Researcher: The target is a DUF924-domain-containing protein: MTAAARTAANGSKAAATLGPNWVNQVLGLWYGQFGPSQWFTGGVDVDDKCRVHYNDIWECIGASPAPPHGNPNDLASYCSSTPRECFTDPQAALAGVIVYDQAPRNMFRRTARAFQTDAHALALSKYAVAKGLDKGLKPEEKMFLYMPYMHSEVLQDQEDAVVLFGTVGGDFQAEQDKFAKEHRDIIAKYGRFPHRNAVLGRESTPEEIKFLQDHDGFGQ
The starting binder is a nanobody: EVQLVESGGGVVQPGGSLRLSCAASGFDINPYDLYWYRQAAGIERELIAYIIEDEDIKYVDSVKGRFTISRDNSENTMYLQMNSLRAEDTGLYYCARQLGGPFFDIPPTLSPDHWGQGTLVTVSS

The two are predicted to dock like this:
């Protein structure tokens, strides 16, 4: 086969719709193969599996720009290759959030790309909450569905995260409460996450530099 | 009930060695980031080492090359091997935990959710 044939196939796949089993593919890895060790400890092998299973899906559903302040009910404009109705099922909404929010963090560590689809994830999470798609989810499913709120640099989203994570339940309830409040407190104090400044090309303030030094504990 | 219990502290001469253990009960350590802190008299606790997994380990400069942190998930225990001990290593040593994070864009916070009671290490001639 020629290089032109491979290029045409790749270009067609990058512009095409999702396969019919993409939800099961996403959730089958995240919940079927992964558990607390993979979620919270991670590792190179976890990141490699995310790249193999999620990158093509991520490129597909992340191709359209997210509206900066869009109504969650208008997600169709986010997903020109993935109609809004594909996110109306709780499992599909959850899969979309994991791909938008969590997958880039595994696939693109220590780069700006890790945050590239945060706006998509947040809009989809807000849509799911507004439509009650979270109501029947298990604690570990709610945890990841709500995660985009905790990743937002907007204080109101952080306040909403504290409320939402307070309702998750399950084996990690106390830890989730603590995490949500810690993230909210950082945004309340600095208006942003200072740890992202370097990879985003943002100059840290003297106060943020002191915070980073105190919370790094080790320097470089 | 979640518990962390340190052991292995004691009195040693400068240049000596100690091995601390942190035994966990009431939870599986596997998904947790684990920490060693120390507290000298009149000073706030300082983070000295943490471990996420066998190859994701950090140390403060003052102990790097002398201390080795490790974990044994099958024994539900974390360790701190302390070699070439100095007088300034004297203090109360705490283990601590924090759930590791899907929150990968913030490094481990310095606000663990559970602490052990501490084990005393005294380095004196």
């Amino acid at each position: 086969m020629t290089a032109a044939a491979r290029t045409a196939a790749n270009g067609s796949k990058a512009a095409a719709t999702l396969g019919p089993n993409w939800v099961n593919q996403v959730l089958g890895l995240w919940y079927g193969q992964f558990g607390p060790s993979q979620w919270f400890t991670g590792g190179v092998d976890v990141d490699d599996k995310c790249r193999v299973h999620y990158n093509d899906i991520w490129e597909c559903i992340g191709a359209s720009p997210a509206p900066p302040h869009g109504n969650p009910n208008d997600l169709a404009s986010y997903c020109s290759s993935t109609p809004r109705e594909c996110f109306t099922d709780p499992q599909a909404a959850l899969a979309g959030v994991i791909v938008y929010d969590q997958a880039p963090r595994n696939m693109f560590r220590r780069t700006a790309r890790a945050f590239q689809t945060d706006a998509h994830a947040l809009a989809l999470s807000k849509y799911a909450v507004a439509k009650g798609l979270d109501k029947g989810l298990k604690p570990e499913e709610k945890m990841f569905l709500y995660m985009p709120y905790m990743h937002s640099e907007v204080l109101q989203d952080q306040e909403d995260a504290v409320v939402l994570f307070g309702t998750v339940g399950g084996d990690f309830q106390a830890e989730q409460d603590k995490f949500a409040k810690e993230h909210r407190d950082i945004i309340a104090k600095y208006g942003r996450f200072p740890h992202r400044n370097a990879v985003l090309g943002r100059e840290s303030t003297p106060e943020e530099i002191k915070f980073l030094q105190d919370h790094d504990g080790f320097g470089q | 009930e979640v518990q962390l219990v340190e052991s292995g502290g004691g009195v040693v001469q400068p240049g000596g060695s100690l091995r601390l253990s942190c035994a966990a009960s009431g939870f599986d350590i596997n998904p947790y980031d684990l920490y060693w802190y120390r507290q000298a008299a009149g000073i706030e606790r300082e983070l000295i080492a943490y471990i996420i997994e066998d190859e994701d380990i950090k140390y403060v400069d003052s102990v790097k090359g002398r201390f080795t942190i490790s974990r044994d998930n099958s024994e539900n225990t974390m360790y701190l091997q302390m070699n070439s001990l100095r007088a300034e290593d004297t203090g109360l040593y705490y283990c601590a935990r924090q759930l590791g994070g899907p929150f990968f864009d913030i490094p481990p916070t310095l606000s663990p959710d559970h602490w052990g009671q501490g084990t005393l290490v005294t380095v004196s001639s």
Where do they meet?

Modeller: At a mostly helical site. Numbering each chain sequentially, the binder's CDR3 runs from target F40 past F179 to R196, CDR1 lies by target P36 and S37, and CDR2 and framework residues cover target F218. All structures and binding outcomes here are computed predictions, not measurements.

Researcher: In CDR3, D113 rests against target K178, near the like-charged E175. Does D113T improve predicted binding over the start?

Modeller: No, predicted binding declines. The candidate has no reliable pose, so contacts cannot explain why removing an apparent repulsion hurts. The start remains the working design.

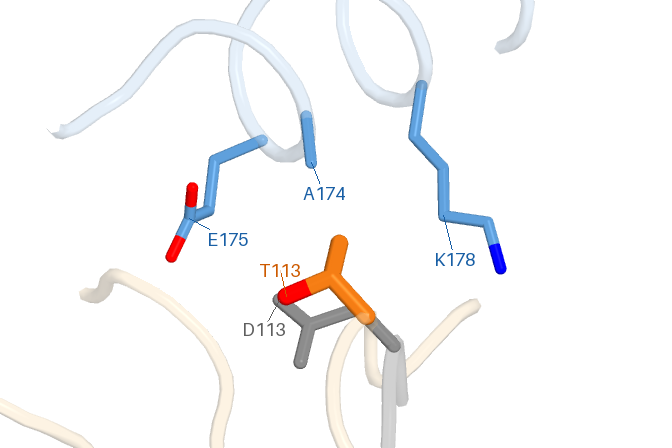
D113T beside target E175 and K178, with the old side chain gray, the new one orange and target residues blue. Throughout, dashed lines are the polar contacts of just the one model drawn; the text goes by what most predictions agree on, which may be fewer bonds.

Researcher: The backbone of binder S111 hydrogen-bonds to target K178, which P112 grazes. Will S111Y+P112Q let the modelled binder engage more strongly?

Modeller: No, it is predicted to engage less strongly. Its placement is uncertain. Either edit might disturb this stretch of CDR3.

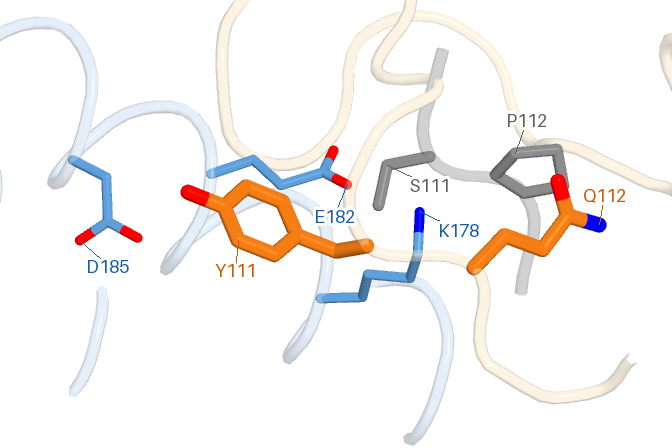
S111Y+P112Q laid onto the working design's pose, near target K178, E182 and D185.

Researcher: Q98 in CDR3 lies against target F179. Could Q98F boost predicted affinity?

Modeller: No, it is expected to reduce binding sharply. No dependable pose emerges. A rigid ring may fit poorly among the charged residues around target F179.

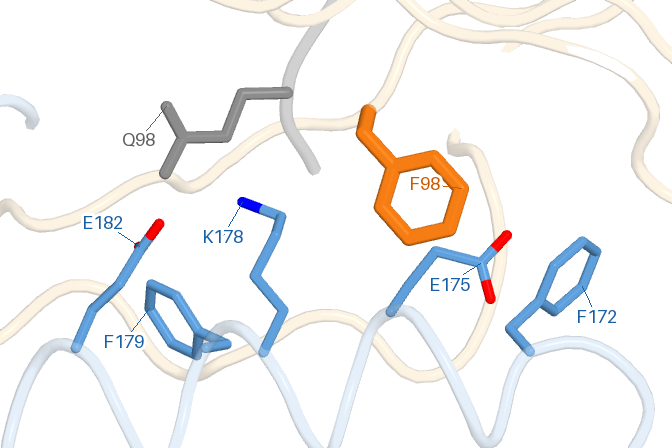
Q98F with target K178, F179 and E182.

Researcher: G101 in CDR3 shares a backbone hydrogen bond with target F40, and binder D113 meets target K178. Tell me if G101D+D113L compromises predicted binding.

Modeller: Yes, predicted binding is badly compromised, and the pose is unresolved. Glycine may allow the close backbone approach to F40, but the two edits cannot be separated.

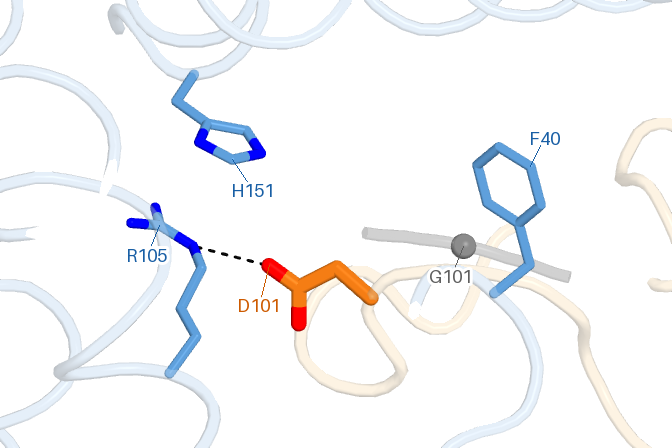
G101D with target F40, R105 and H151.

Researcher: P31 in CDR1 touches target P36 and F40. Against the working design, does P31V improve computed binding?

Modeller: Yes, computed binding improves. V31 keeps both partners and adds target S37 and F172, while binder N30, L47 and F104 gain packing. Valine probably fills this largely hydrophobic patch better, and may relieve proline's backbone constraint. P31V joins the working design.

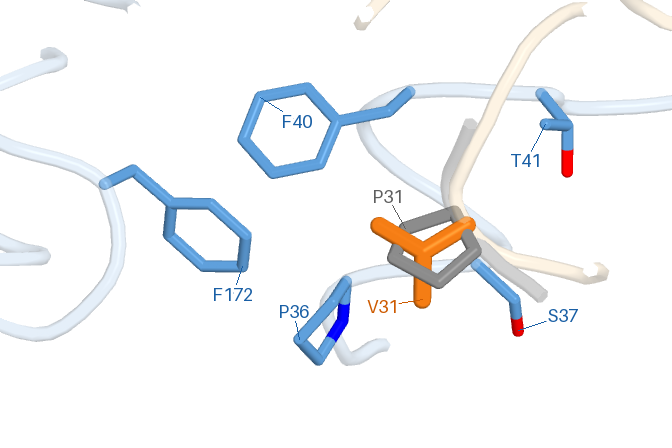
P31V among target P36, S37, F40 and F172.

Researcher: Binder Q98 and F104 both contact target F179, and F104 also meets H183. Will Q98V+F104Q give stronger predicted engagement?

Modeller: No, the prediction is weaker. V98 finds no steady partner, Q104 lies against target R109, and binder I106 loses target H195. Giving up the packing around F179 may be the cost.

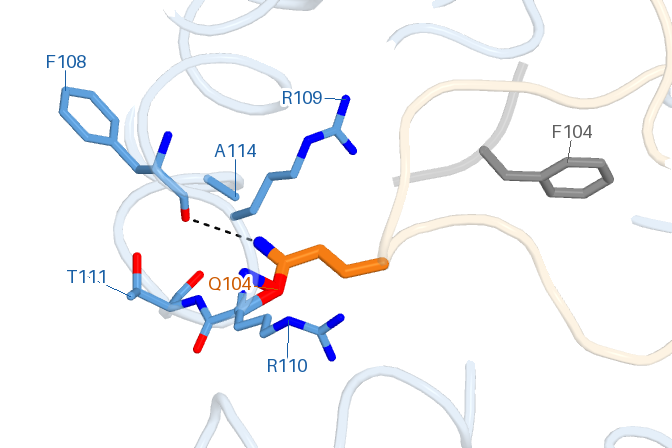
F104Q near target R109 and R110, with the earlier binder laid onto the new pose.

Researcher: D33 in CDR1 brushes target T41, and binder Q98 still sits on target F179. Could D33V+Q98R boost modelled affinity?

Modeller: Yes, it is expected to boost binding. R98 keeps F179 and forms a salt bridge with target E182, while V33 still only brushes T41. Binder I52 gains packing on T41, though I106 loses target H195. Arginine's long stem and charged tip plausibly suit a ring beside an acid, but neither edit is tested alone. Both enter the working design.

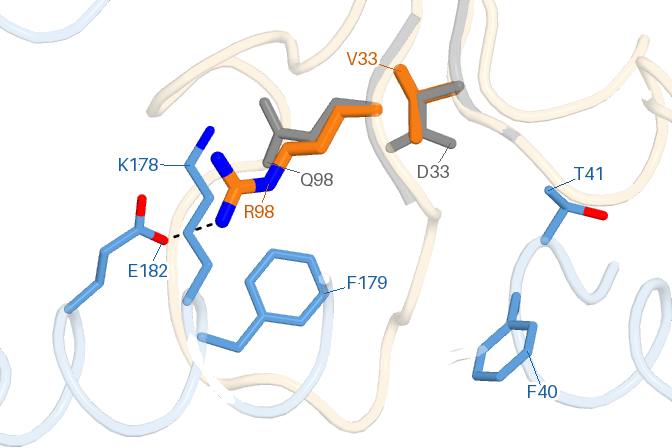
D33V+Q98R with target T41, F179 and E182.

Researcher: In CDR2, I52 leans on target T41 and E53 on target G43. Tell me if I52T+E53N compromises computed binding.

Modeller: Yes, computed binding suffers greatly. N53 touches and hydrogen-bonds to T41, but T52 has no consistent contact. Losing isoleucine's hydrophobic bulk may outweigh the new bond.

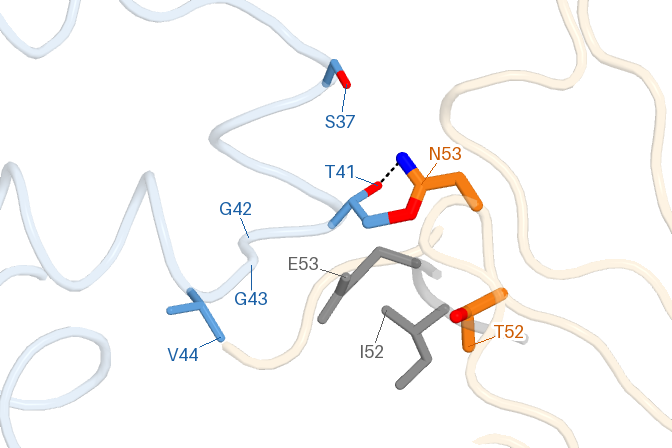
I52T+E53N beside target T41, G42 and G43.

Researcher: Y32 in CDR1 now only skims target T41, F172 and E175. Does the Y32K version show improved predicted binding?

Modeller: No, predicted binding declines steeply. K32 grazes target F40 and T41, and neighbouring V31 loses target P36, F40 and F172. This suggests the tyrosine holds CDR1 in position despite touching little itself.

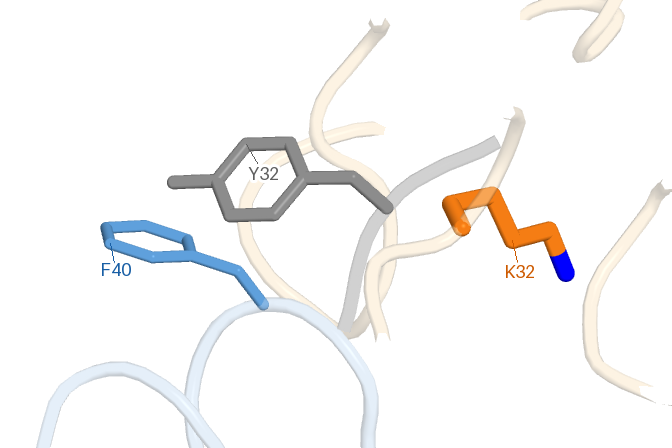
Y32K near target F40, with the earlier binder laid onto the new pose.

Researcher: Binder V33 lightly touches target T41, and G100 in CDR3 brushes target F40 and F179. Will V33I+G100A make modelled engagement stronger?

Modeller: No, modelled engagement weakens. A100 settles against F40 and I33 has no stable contact. Binder F103 loses target F40 and Q102, and binder E53 loses target G43. The extra bulk may displace neighbours, despite some gains elsewhere in CDR3.

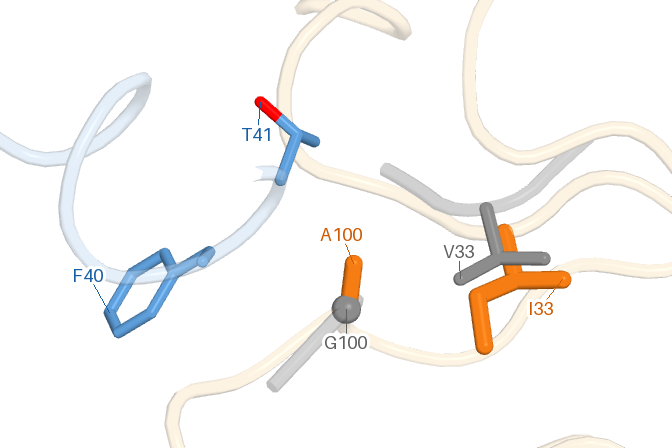
V33I+G100A with target F40 and T41.

Researcher: Binder Y32 skims target T41, F172 and E175, and K58 in CDR2 just reaches target F218. Could Y32H+K58L raise predicted affinity?

Modeller: No, it is expected to lower it greatly. H32 stays faintly in touch with T41 and E175, and L58 has no steady partner. Binder V31 again loses F172, and F103 loses target Q102 and F144. Histidine may support CDR1 less well, though K58L could contribute.

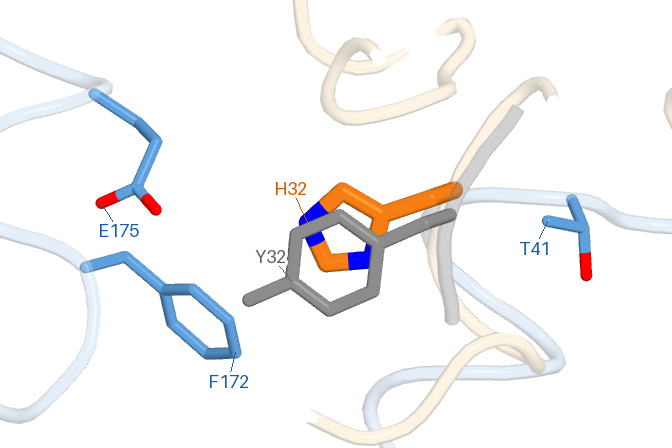
Y32H with target T41, F172 and E175.

Researcher: D105 in CDR3 forms salt bridges with target R105 and R196, hydrogen-bonds through its backbone to H183 and H195, and touches F193. Binder P112 grazes target K178. Does D105W+P112E compromise predicted binding?

Modeller: Yes, the predicted loss is severe, with no trustworthy pose. Tryptophan cannot replace an acid paired with arginines, which is a likely cause, although P112E may add to it.

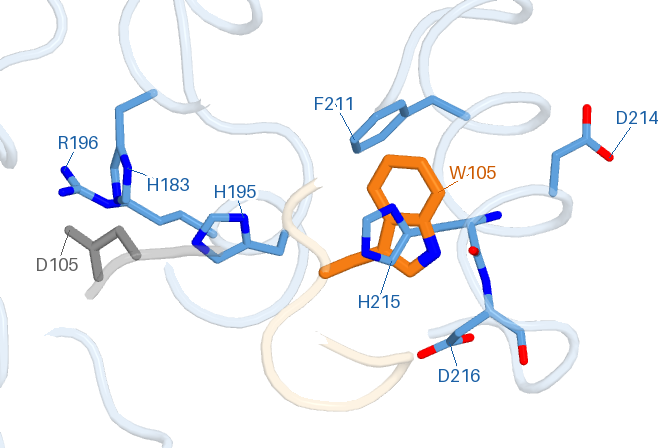
D105W laid onto the working design's pose, near target H183, H195 and R196.

Researcher: Binder Y32 has its light contacts with target T41, F172 and E175, and binder S111 brushes target K178 and E182. Does Y32N+S111D improve computed binding over the working design?

Modeller: No, computed binding falls far. N32 grazes only T41, and D111 only K178. Binder F103 loses target Q102, and V31 loses F172, as with the other replacements of Y32. That supports a positioning role for tyrosine without clearing S111D.

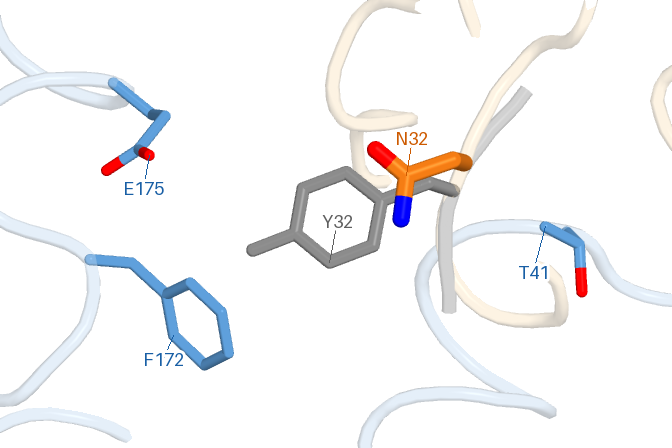
Y32N with target T41, F172 and E175.

Researcher: P107 in CDR3 sits against target H195 and H215, while binder P112 skims target K178. Will P107Y+P112Y let the modelled binder engage more strongly?

Modeller: No, less strongly in the prediction. Y107 reaches target I186 and F211 and keeps H215 but leaves H195, while Y112 still only skims K178. Binder F103 loses target Q102 and F144. The prolines may maintain a loop shape worth more than the added reach.

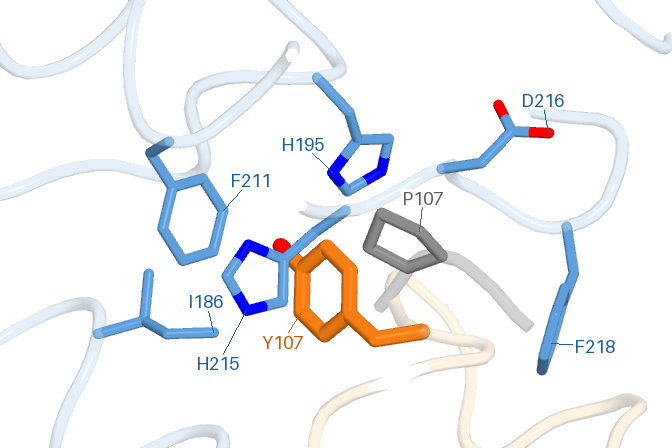
P107Y among target I186, H195, F211 and H215.

Researcher: Binder E53 touches target G43, and binder F104 now contacts target F40, M147, M150, F179 and H183. Could E53N+F104L boost predicted affinity?

Modeller: Yes, it is expected to boost binding. N53 hydrogen-bonds to the backbone of target T41, and L104 lies against target R105. Binder E55 gains target V44, and F103 gains F179. Leucine may let F103 take over part of the hydrophobic patch while asparagine secures CDR2, but their contributions cannot be separated. Both edits are kept.

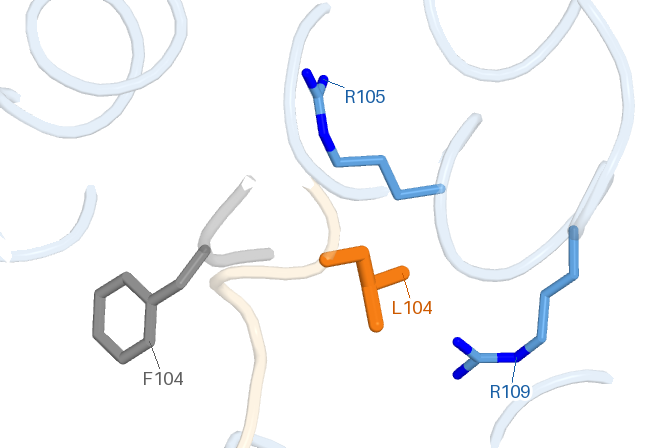
F104L near target R105 and R109, with the earlier binder laid onto the new pose.

Researcher: Which design ranks highest overall?

Modeller: The one carrying P31V+D33V+E53N+Q98R+F104L. Its predicted binding is far better than the start's, and its interface is modelled with confidence. Its sequence is: EVQLVESGGGVVQPGGSLRLSCAASGFDINVYVLYWYRQAAGIERELIAYIINDEDIKYVDSVKGRFTISRDNSENTMYLQMNSLRAEDTGLYYCARRLGGPFLDIPPTLSPDHWGQGTLVTVSS

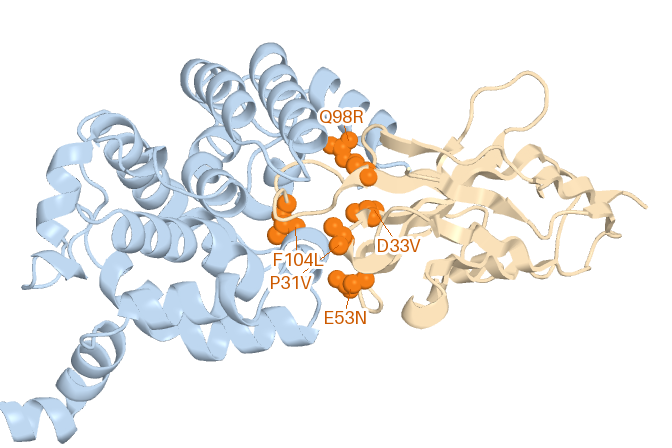
The whole final complex, with the target pale blue, the binder pale orange and side chains that differ from the start as orange spheres.

Researcher: What does this target want from a binder?

Modeller: The predictions favor a CDR3 that combines matched charges with hydrophobic packing. An acid at binder 105 meets target R105 and R196, and arginines at 97 and 98 meet target E175 and E182. Nonpolar L99, P102 and F103 cover the target patch around F40, M147, F172 and F179, with leucine alongside at 104. In CDR1 they favor valine at 31 beside tyrosine at 32, and in CDR2 isoleucine at 52 and asparagine at 53 against target T41. Binder L47, Y50 and V60 cover target F218.

Single edits argue against lysine at binder 32, phenylalanine at 98 and threonine at 113. Paired edits suggest, less firmly, keeping G100 and G101 small, retaining P107 and P112, and leaving I52 and D105 in place. The predictions favor edits that suit the whole loop, so a faint contact or a nearby like charge is not reason enough to replace a residue.